The starting design is a 65-residue minibinder with three helices, set against a CdiI immunity protein domain-containing protein from Aquimarina. The target sequence may cover only one domain of that protein.

Target: MLEVKYPFLFQFLTGYFSSADLDNLNDQEVVKSFFSENPFDIINQTQKELNIIIEDTSILAEIGIEANKYFRDDDETISWVKSIAQSFTNELS

Starting binder: MPELTPRQQRHVRILAKFRIYFPGEPQKPPLVILRRLRRHYSPEEVEAIISLAREEVEEYRRRNQ

This is the structural model for those sequences.
């Protein structure tokens, strides 16, 4: 389960992405909100899990469910995760 | 009892998961969810979501005793 294996990523996806449609936030606005509201150690651990999870094919289907995103397949999921990881890199720079 | 929308049901499940898998100190993500829900739903609807999440936690704990 995502919540057990990737607890920081689970918290980020469910807390910030799954509810984002209520406020009509795009992905960049979600990431900025997360950065503004959370300490660096939480952000850093979430980034580490984002970078690792693309190699864990058994768990990828859970990412869309918890982020409230539809992905056609694992390749689309991986592309999205990489785009979010890039947004983390951009905010940290 | 009005039927919950799929979005409302998703948040019931998520709030329950936080209480099951992240017990202890208050976590930021549930507070973000609740803040957003309160902006968009009536107090009665929000309380229904919270109550159903609590029921889901109790059911989980009964199954896993």
């Amino acid at each position: 389960m995502l919540e057990v294996k990737y607890p920081f990523l689970f918290q980020f996806l469910t807390g910030y992405f799954s509810s984002a449609d209520l406020d009509n936030l795009n992905d960049q606005e979600v990431v900025k909100s997360f950065f503004s509201e959370n300490p660096f150690d939480i952000i850093n651990q979430t980034q580490k899990e984002l970078n690792i999870i693309i190699e864990d094919t058994s768990i990828l289907a859970e990412i869309g469910i918890e982020a409230n995103k539809y992905f056609r397949d694992d390749d689309e999921t991986i592309s999205w995760v990489k785009s979010i990881a890039q947004s983390f890199t951009n905010e940290l720079s | 009892m009005p039927e919950l929308t799929p979005r409302q049901q998703r948040h019931v499940r998520i709030l329950a998961k936080f209480r099951i898998y992240f017990p202890g100190e208050p976590q930021k993500p549930p507070l973000v969810i609740l803040r957003r829900l309160r902006r968009h739903y009536s107090p009665e609807e929000v309380e229904a979501i919270i109550s159903l999440a609590r029921e889901e936690v109790e059911e989980y704990r009964r199954r896993n005793q």

Every structure here is a computed model, and every outcome reflects a prediction about the interface rather than a measured affinity.

The binder meets the target with its first two helices. On helix 1, R7 and R10 form salt bridges with target D21, R13 with target E66, and K17 with target E3 and E66. R10 also hydrogen-bonds to target S18 and N68. Further along, the binder's F18, Y21 and F22 cover a patch made of target M1, E3, V4, P7, F10 and Q11. On helix 2, K28 and R35 reach target E37, while R36, R39 and H40 gather around target L22 and D23. This design is the first baseline, and each mutant is built on and compared with the baseline of the moment.

## Mutant 1: R36M and R39K

Together, R36M and R39K bring a large predicted loss. In the baseline, both helix 2 arginines form salt bridges with target D23. R36 also hydrogen-bonds to the target's S19 and Y16 backbone and rests against its L22. The mutant cannot be placed reliably, so its contacts are unknown. Lysine keeps a positive charge, whereas methionine has neither the charge nor the hydrogen-bond donors of arginine. That makes R36M a plausible cause, but this pair does not separate the edits. Neither is kept.

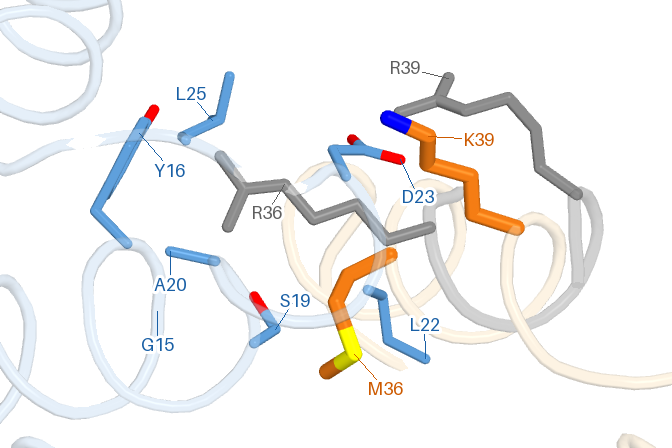
R36M and R39K laid onto the baseline pose near target Y16, S19, L22 and D23, with old side chains gray, new ones orange and target residues blue. In every panel, a dashed line is a polar contact in that particular model; the text counts only contacts that most of the models share.

## Mutant 2: K28P

With K28P, predicted affinity decreases. The helix 2 lysine lies against target E37 and hydrogen-bonds to its backbone, while proline touches target N38 instead. Proline cannot donate a hydrogen bond, and its ring restricts the binder's backbone, which may suit this part of the helix poorly. The baseline keeps K28.

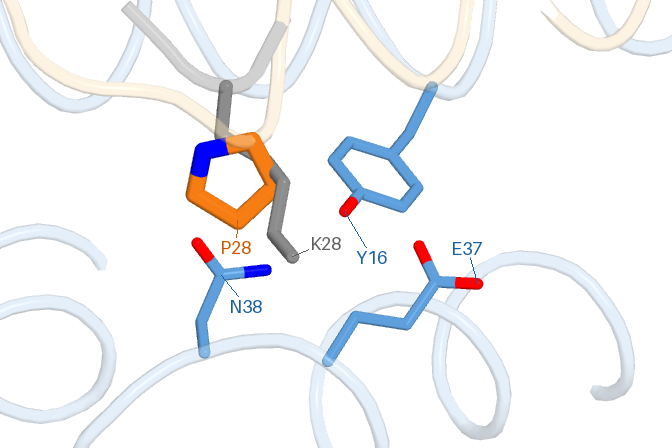
K28P beside target Y16, E37 and N38.

## Mutant 3: Q27T

Q27T is expected to hurt. This binder loop position only grazes target Q11, whether it holds glutamine or the shorter, branched threonine, so the contacts do not explain the loss. The mutant is set aside.

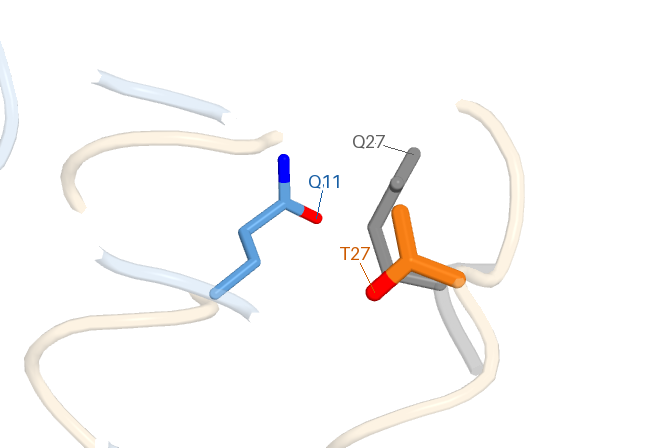
Q27T next to target Q11.

## Mutant 4: R36Y

R36Y makes the modelled interaction much weaker. No dependable binding arrangement emerges to compare with the arginine's bonds to target Y16, S19 and D23. This time binder R39 is intact, so changing position 36 is enough for a large loss. The site probably needs a flexible, positive side chain that can pair with the aspartate while donating hydrogen bonds nearby, which a neutral aromatic ring cannot do. R36 stays.

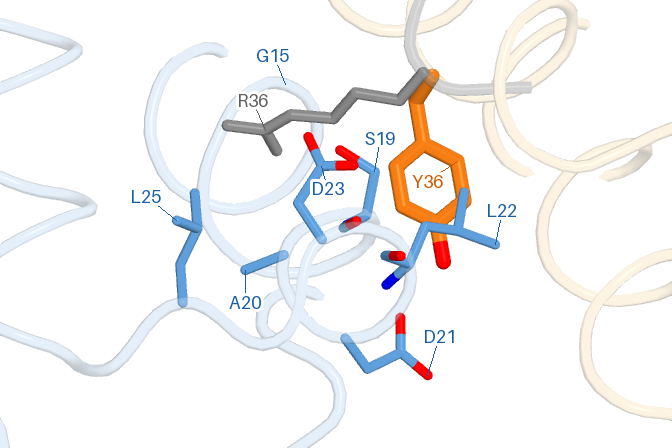
R36Y superimposed on the baseline pose, near target S19, L22 and D23.

## Mutant 5: E44A

E44A leaves predicted affinity about the same. The position is on binder helix 3, where neither glutamate nor alanine makes a lasting contact with the target. Its charge appears to matter little to the interface, and the baseline is unchanged.

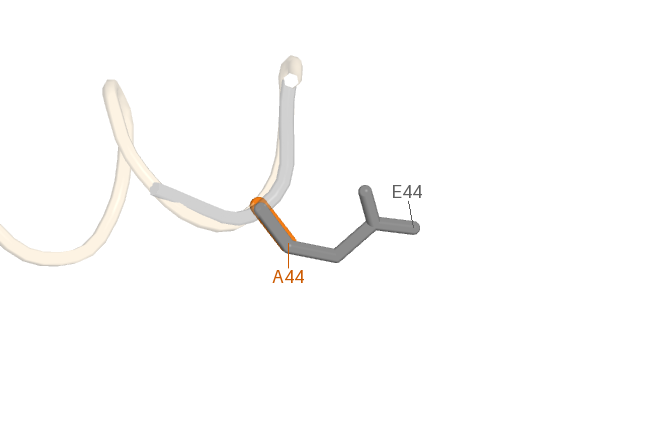
E44A, with no target residue close enough to draw.

## Mutant 6: F18Y and Q27T

Combining F18Y with Q27T gives a predicted gain. On helix 1, F18 sits against target F10 and Q11. Tyrosine keeps that packing, extends it to target T14, and adds hydrogen bonds to T14 and the Q11 backbone. Binder T27 still only brushes target Q11.

Since Q27T alone is expected to hurt, F18Y is the likelier source of the gain, although it is not tested by itself. Tyrosine often suits a site where a hydrophobic patch borders polar groups, because it preserves the ring and adds a hydroxyl. Both edits enter the new baseline.

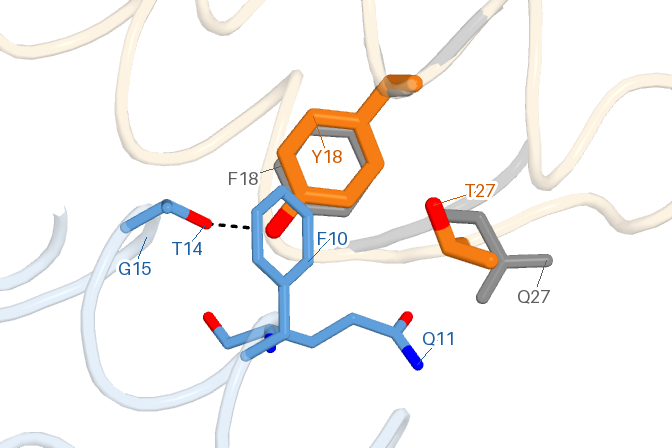
F18Y and Q27T with target F10, Q11, T14 and G15.

## Mutant 7: I33T

After I33T, the modelled interaction gets stronger. In the baseline, this helix 2 isoleucine presses against target T14 and G15, which the smaller, more polar threonine hardly reaches.

Contacts also shift elsewhere. Binder Y18 gives up its packing and backbone hydrogen bond with target Q11 and bonds to the target's G15 backbone. Binder T27 gains a hydrogen bond to target Q11, F22 reaches target E3, and H11 leaves target S19. One reading is that less bulk at position 33 lets the surrounding interface settle more favorably. I33T is carried forward.

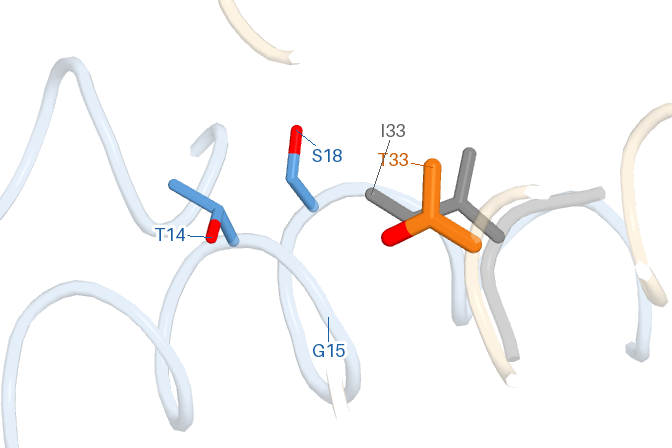
I33T facing target T14, G15 and S18.

## Mutant 8: Y18S

Y18S sharply decreases predicted affinity. The baseline tyrosine lies against target F10 and T14 and hydrogen-bonds to T14 and the G15 backbone. With serine, the binder's placement is too uncertain to assign contacts. Serine retains a hydroxyl, but it lacks the ring that supplies packing surface and holds that hydroxyl far from the helix, which probably accounts for the loss. Y18 is retained.

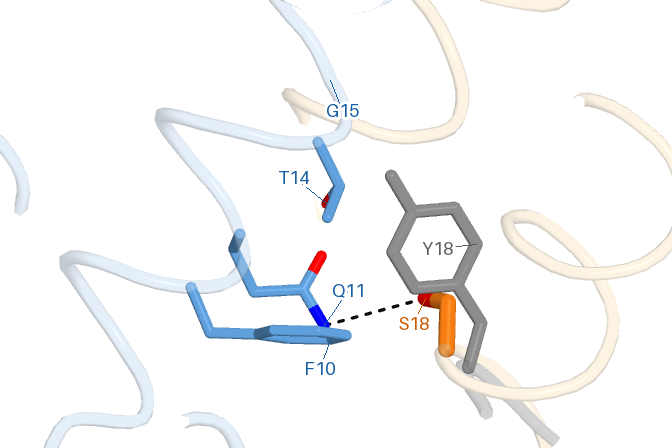
Y18S near target F10, Q11, T14 and G15.

## Mutant 9: K28F

K28F is expected to hurt badly. In the current baseline, the lysine rests along target E37 and N38, and the phenylalanine mutant yields no trustworthy model of the complex. A broad, rigid ring may be hard to fit beside these polar residues, where lysine can bend. The edit is dropped.

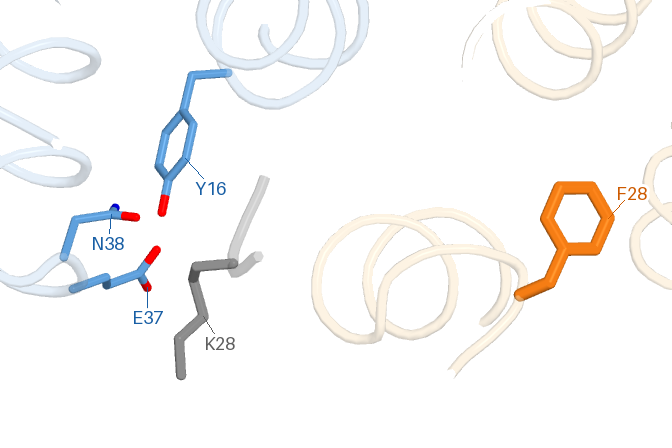
K28F overlaid on the baseline pose beside target Y16, E37 and N38.

## Mutant 10: R10Q and L37M

The pair R10Q and L37M produces a large predicted loss. On helix 1, R10 hydrogen-bonds to the side chain and backbone of target S18, and it both bonds to and lies against target N68. Glutamine replaces all of this with a hydrogen bond to the target's I65 backbone. On helix 2, position 37 only skims target L22 with either side chain.

Elsewhere, binder R7 trades its packing against target L22 for a bond to the S18 backbone, and binder Y18 recovers its contacts with target Q11. The lost R10 network is the likelier cause, though L37M cannot be excluded. Neither edit is kept.

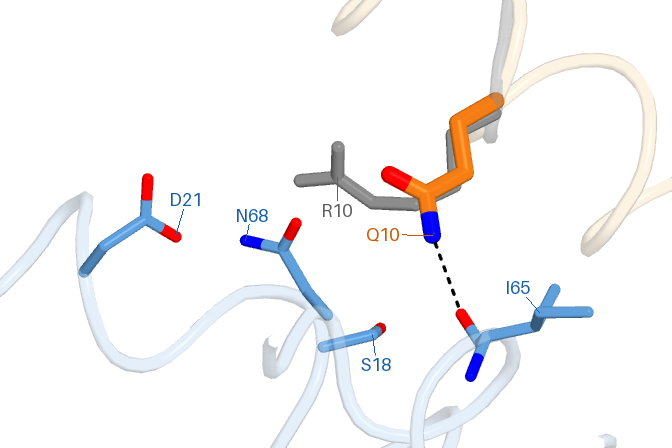
R10Q among target S18, D21, I65 and N68.

## Mutant 11: R10F

With R10F alone, the modelled interaction gets far weaker. Phenylalanine fits against target S18, E66 and N68, but it cannot make the arginine's hydrogen bonds. Binder K28 also loses touch with target N38, and P29 with target Y16. New hydrogen bonds from binder T33 to the target's T14 backbone, and from H40 to its L22 backbone and D23, do not compensate.

Taken with the previous mutant, this suggests that position 10 needs arginine's combination of reach, charge and hydrogen-bond donors. R10 remains in the baseline.

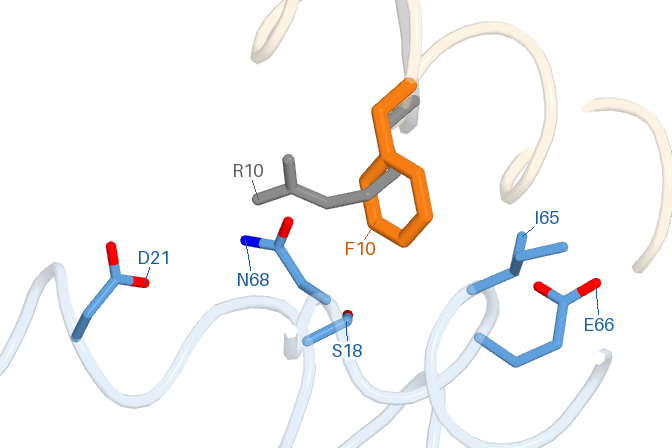
R10F with target S18, D21, I65, E66 and N68.

## Mutant 12: K28I

K28I increases predicted affinity. Lysine contacts target E37 and N38, whereas isoleucine contacts only N38. That alone does not explain the gain, since proline also touches N38 and gives a predicted loss on an earlier baseline. Perhaps isoleucine offers a compact packing surface without proline's backbone restriction or phenylalanine's bulk. Nonpolar side chains are evidently not interchangeable here. K28I joins the baseline.

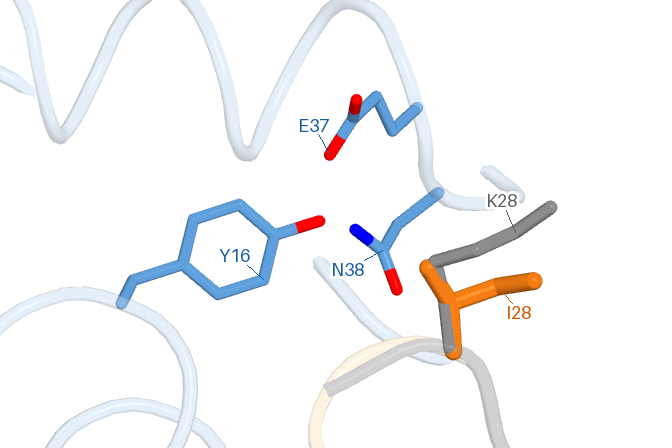
K28I alongside target Y16, E37 and N38.

## Mutant 13: E47D

E47D is expected to make little difference. It shortens an acidic side chain on helix 3 while preserving the charge, and neither version has a persistent contact with the target. The baseline keeps E47.

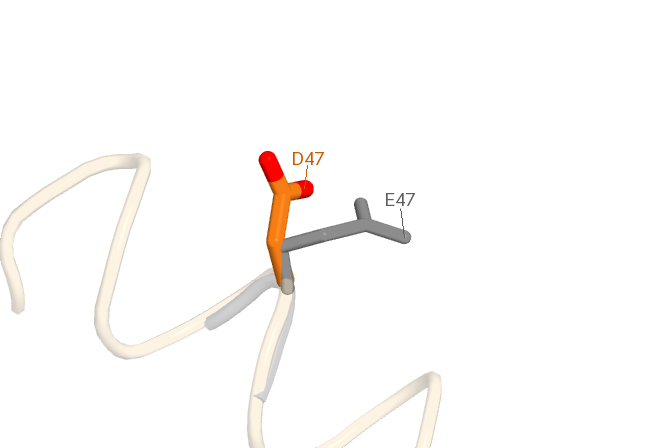
E47D, with no target residue near enough to appear.

## Mutant 14: V57A

With V57A, the modelled interaction holds about steady. Neither valine nor alanine at this helix 3 position engages the target consistently. Trimming a hydrophobic side chain can affect a protein's own stability, but that is a separate question from the interface. The edit is not adopted.

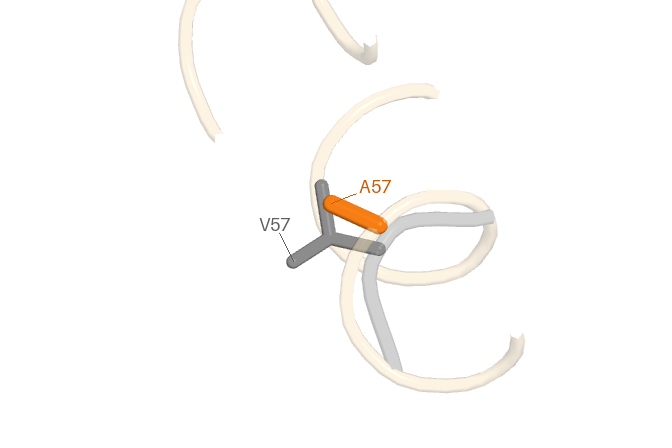
V57A, too far from the target for any of its residues to be drawn.

## Mutant 15: V32Q

For V32Q, predicted affinity is essentially unchanged. Both side chains lean on target Y16 from helix 2. Meanwhile, binder I28 picks up contact with target E37, and R36 loses a hydrogen bond to the target's G15 backbone. The methylene groups of glutamine may stand in for valine against the aromatic ring, so even a contacting position can have some latitude. V32 stays.

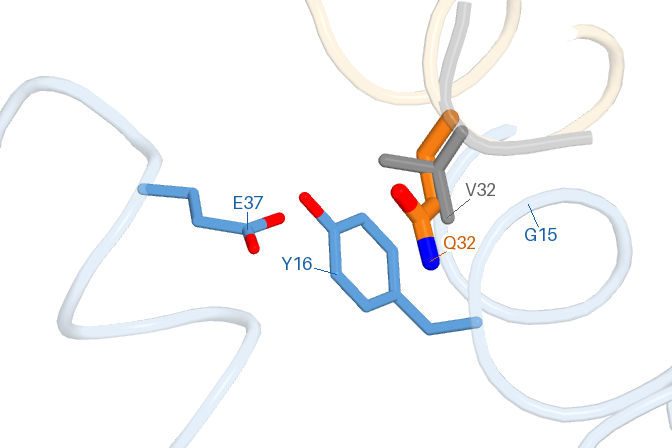
V32Q near target G15, Y16 and E37.

## Mutant 16: Y18E

Y18E causes a large predicted loss. In the baseline, tyrosine covers target F10 and T14 and hydrogen-bonds to T14, while the mutant has no reliable placement. Glutamate removes the ring and would put a negative charge beside the target's hydrophobic F10. As with serine, the likely lesson is that polarity cannot replace aromatic packing here. The baseline keeps Y18.

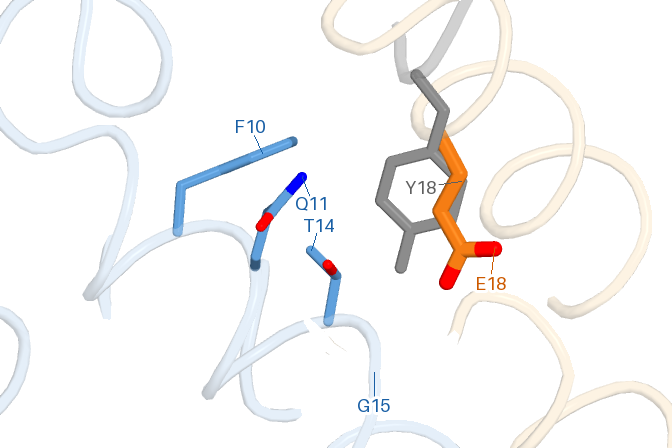
Y18E with target F10, Q11, T14 and G15.

## What this target wants

The best design carries F18Y, Q27T, K28I and I33T. Its modelled interaction is much stronger than that of the starting design, and its interface is predicted with confidence.

Final binder: MPELTPRQQRHVRILAKYRIYFPGEPTIPPLVTLRRLRRHYSPEEVEAIISLAREEVEEYRRRNQ

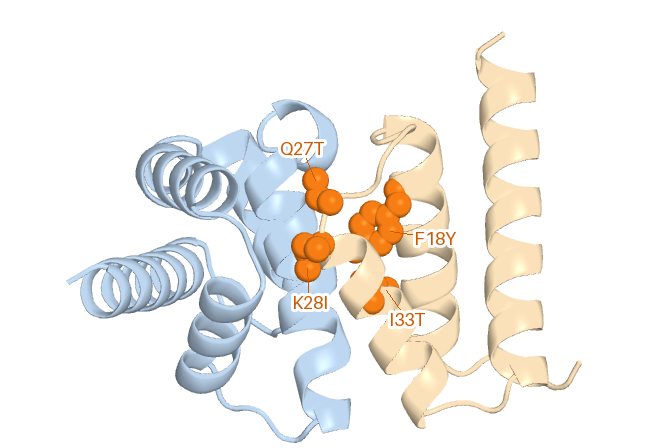
The whole final complex, with the target pale blue, the binder pale orange and side chains that differ from the start as orange spheres.

The predictions favor an interface built around binder positions 10, 18 and 36. They favor arginine at 10, hydrogen-bonding to target S18 and N68, and arginine at 36, pairing with target D23 while bonding to S19 and the backbone of G15 and Y16. At 18 they favor tyrosine, with its ring against target F10 and a hydrogen bond to target T14. Around these, binder R7, R13, K17 and R35 meet the target's acidic residues, and Y21 and F22 cover its N-terminal patch, although no mutant tests those positions.

On helix 2, the models prefer a compact isoleucine at 28 and a small threonine at 33, and they accept valine or glutamine at 32. The loop residue T27 ends up bonded to target Q11, but Q27T alone is a predicted loss, so its value may depend on its surroundings. The helix 3 edits make little difference. The changes to avoid, according to these predictions, are neutral replacements for the arginines at 10 and 36, loss of the aromatic ring at 18, and proline or a bulky ring at 28.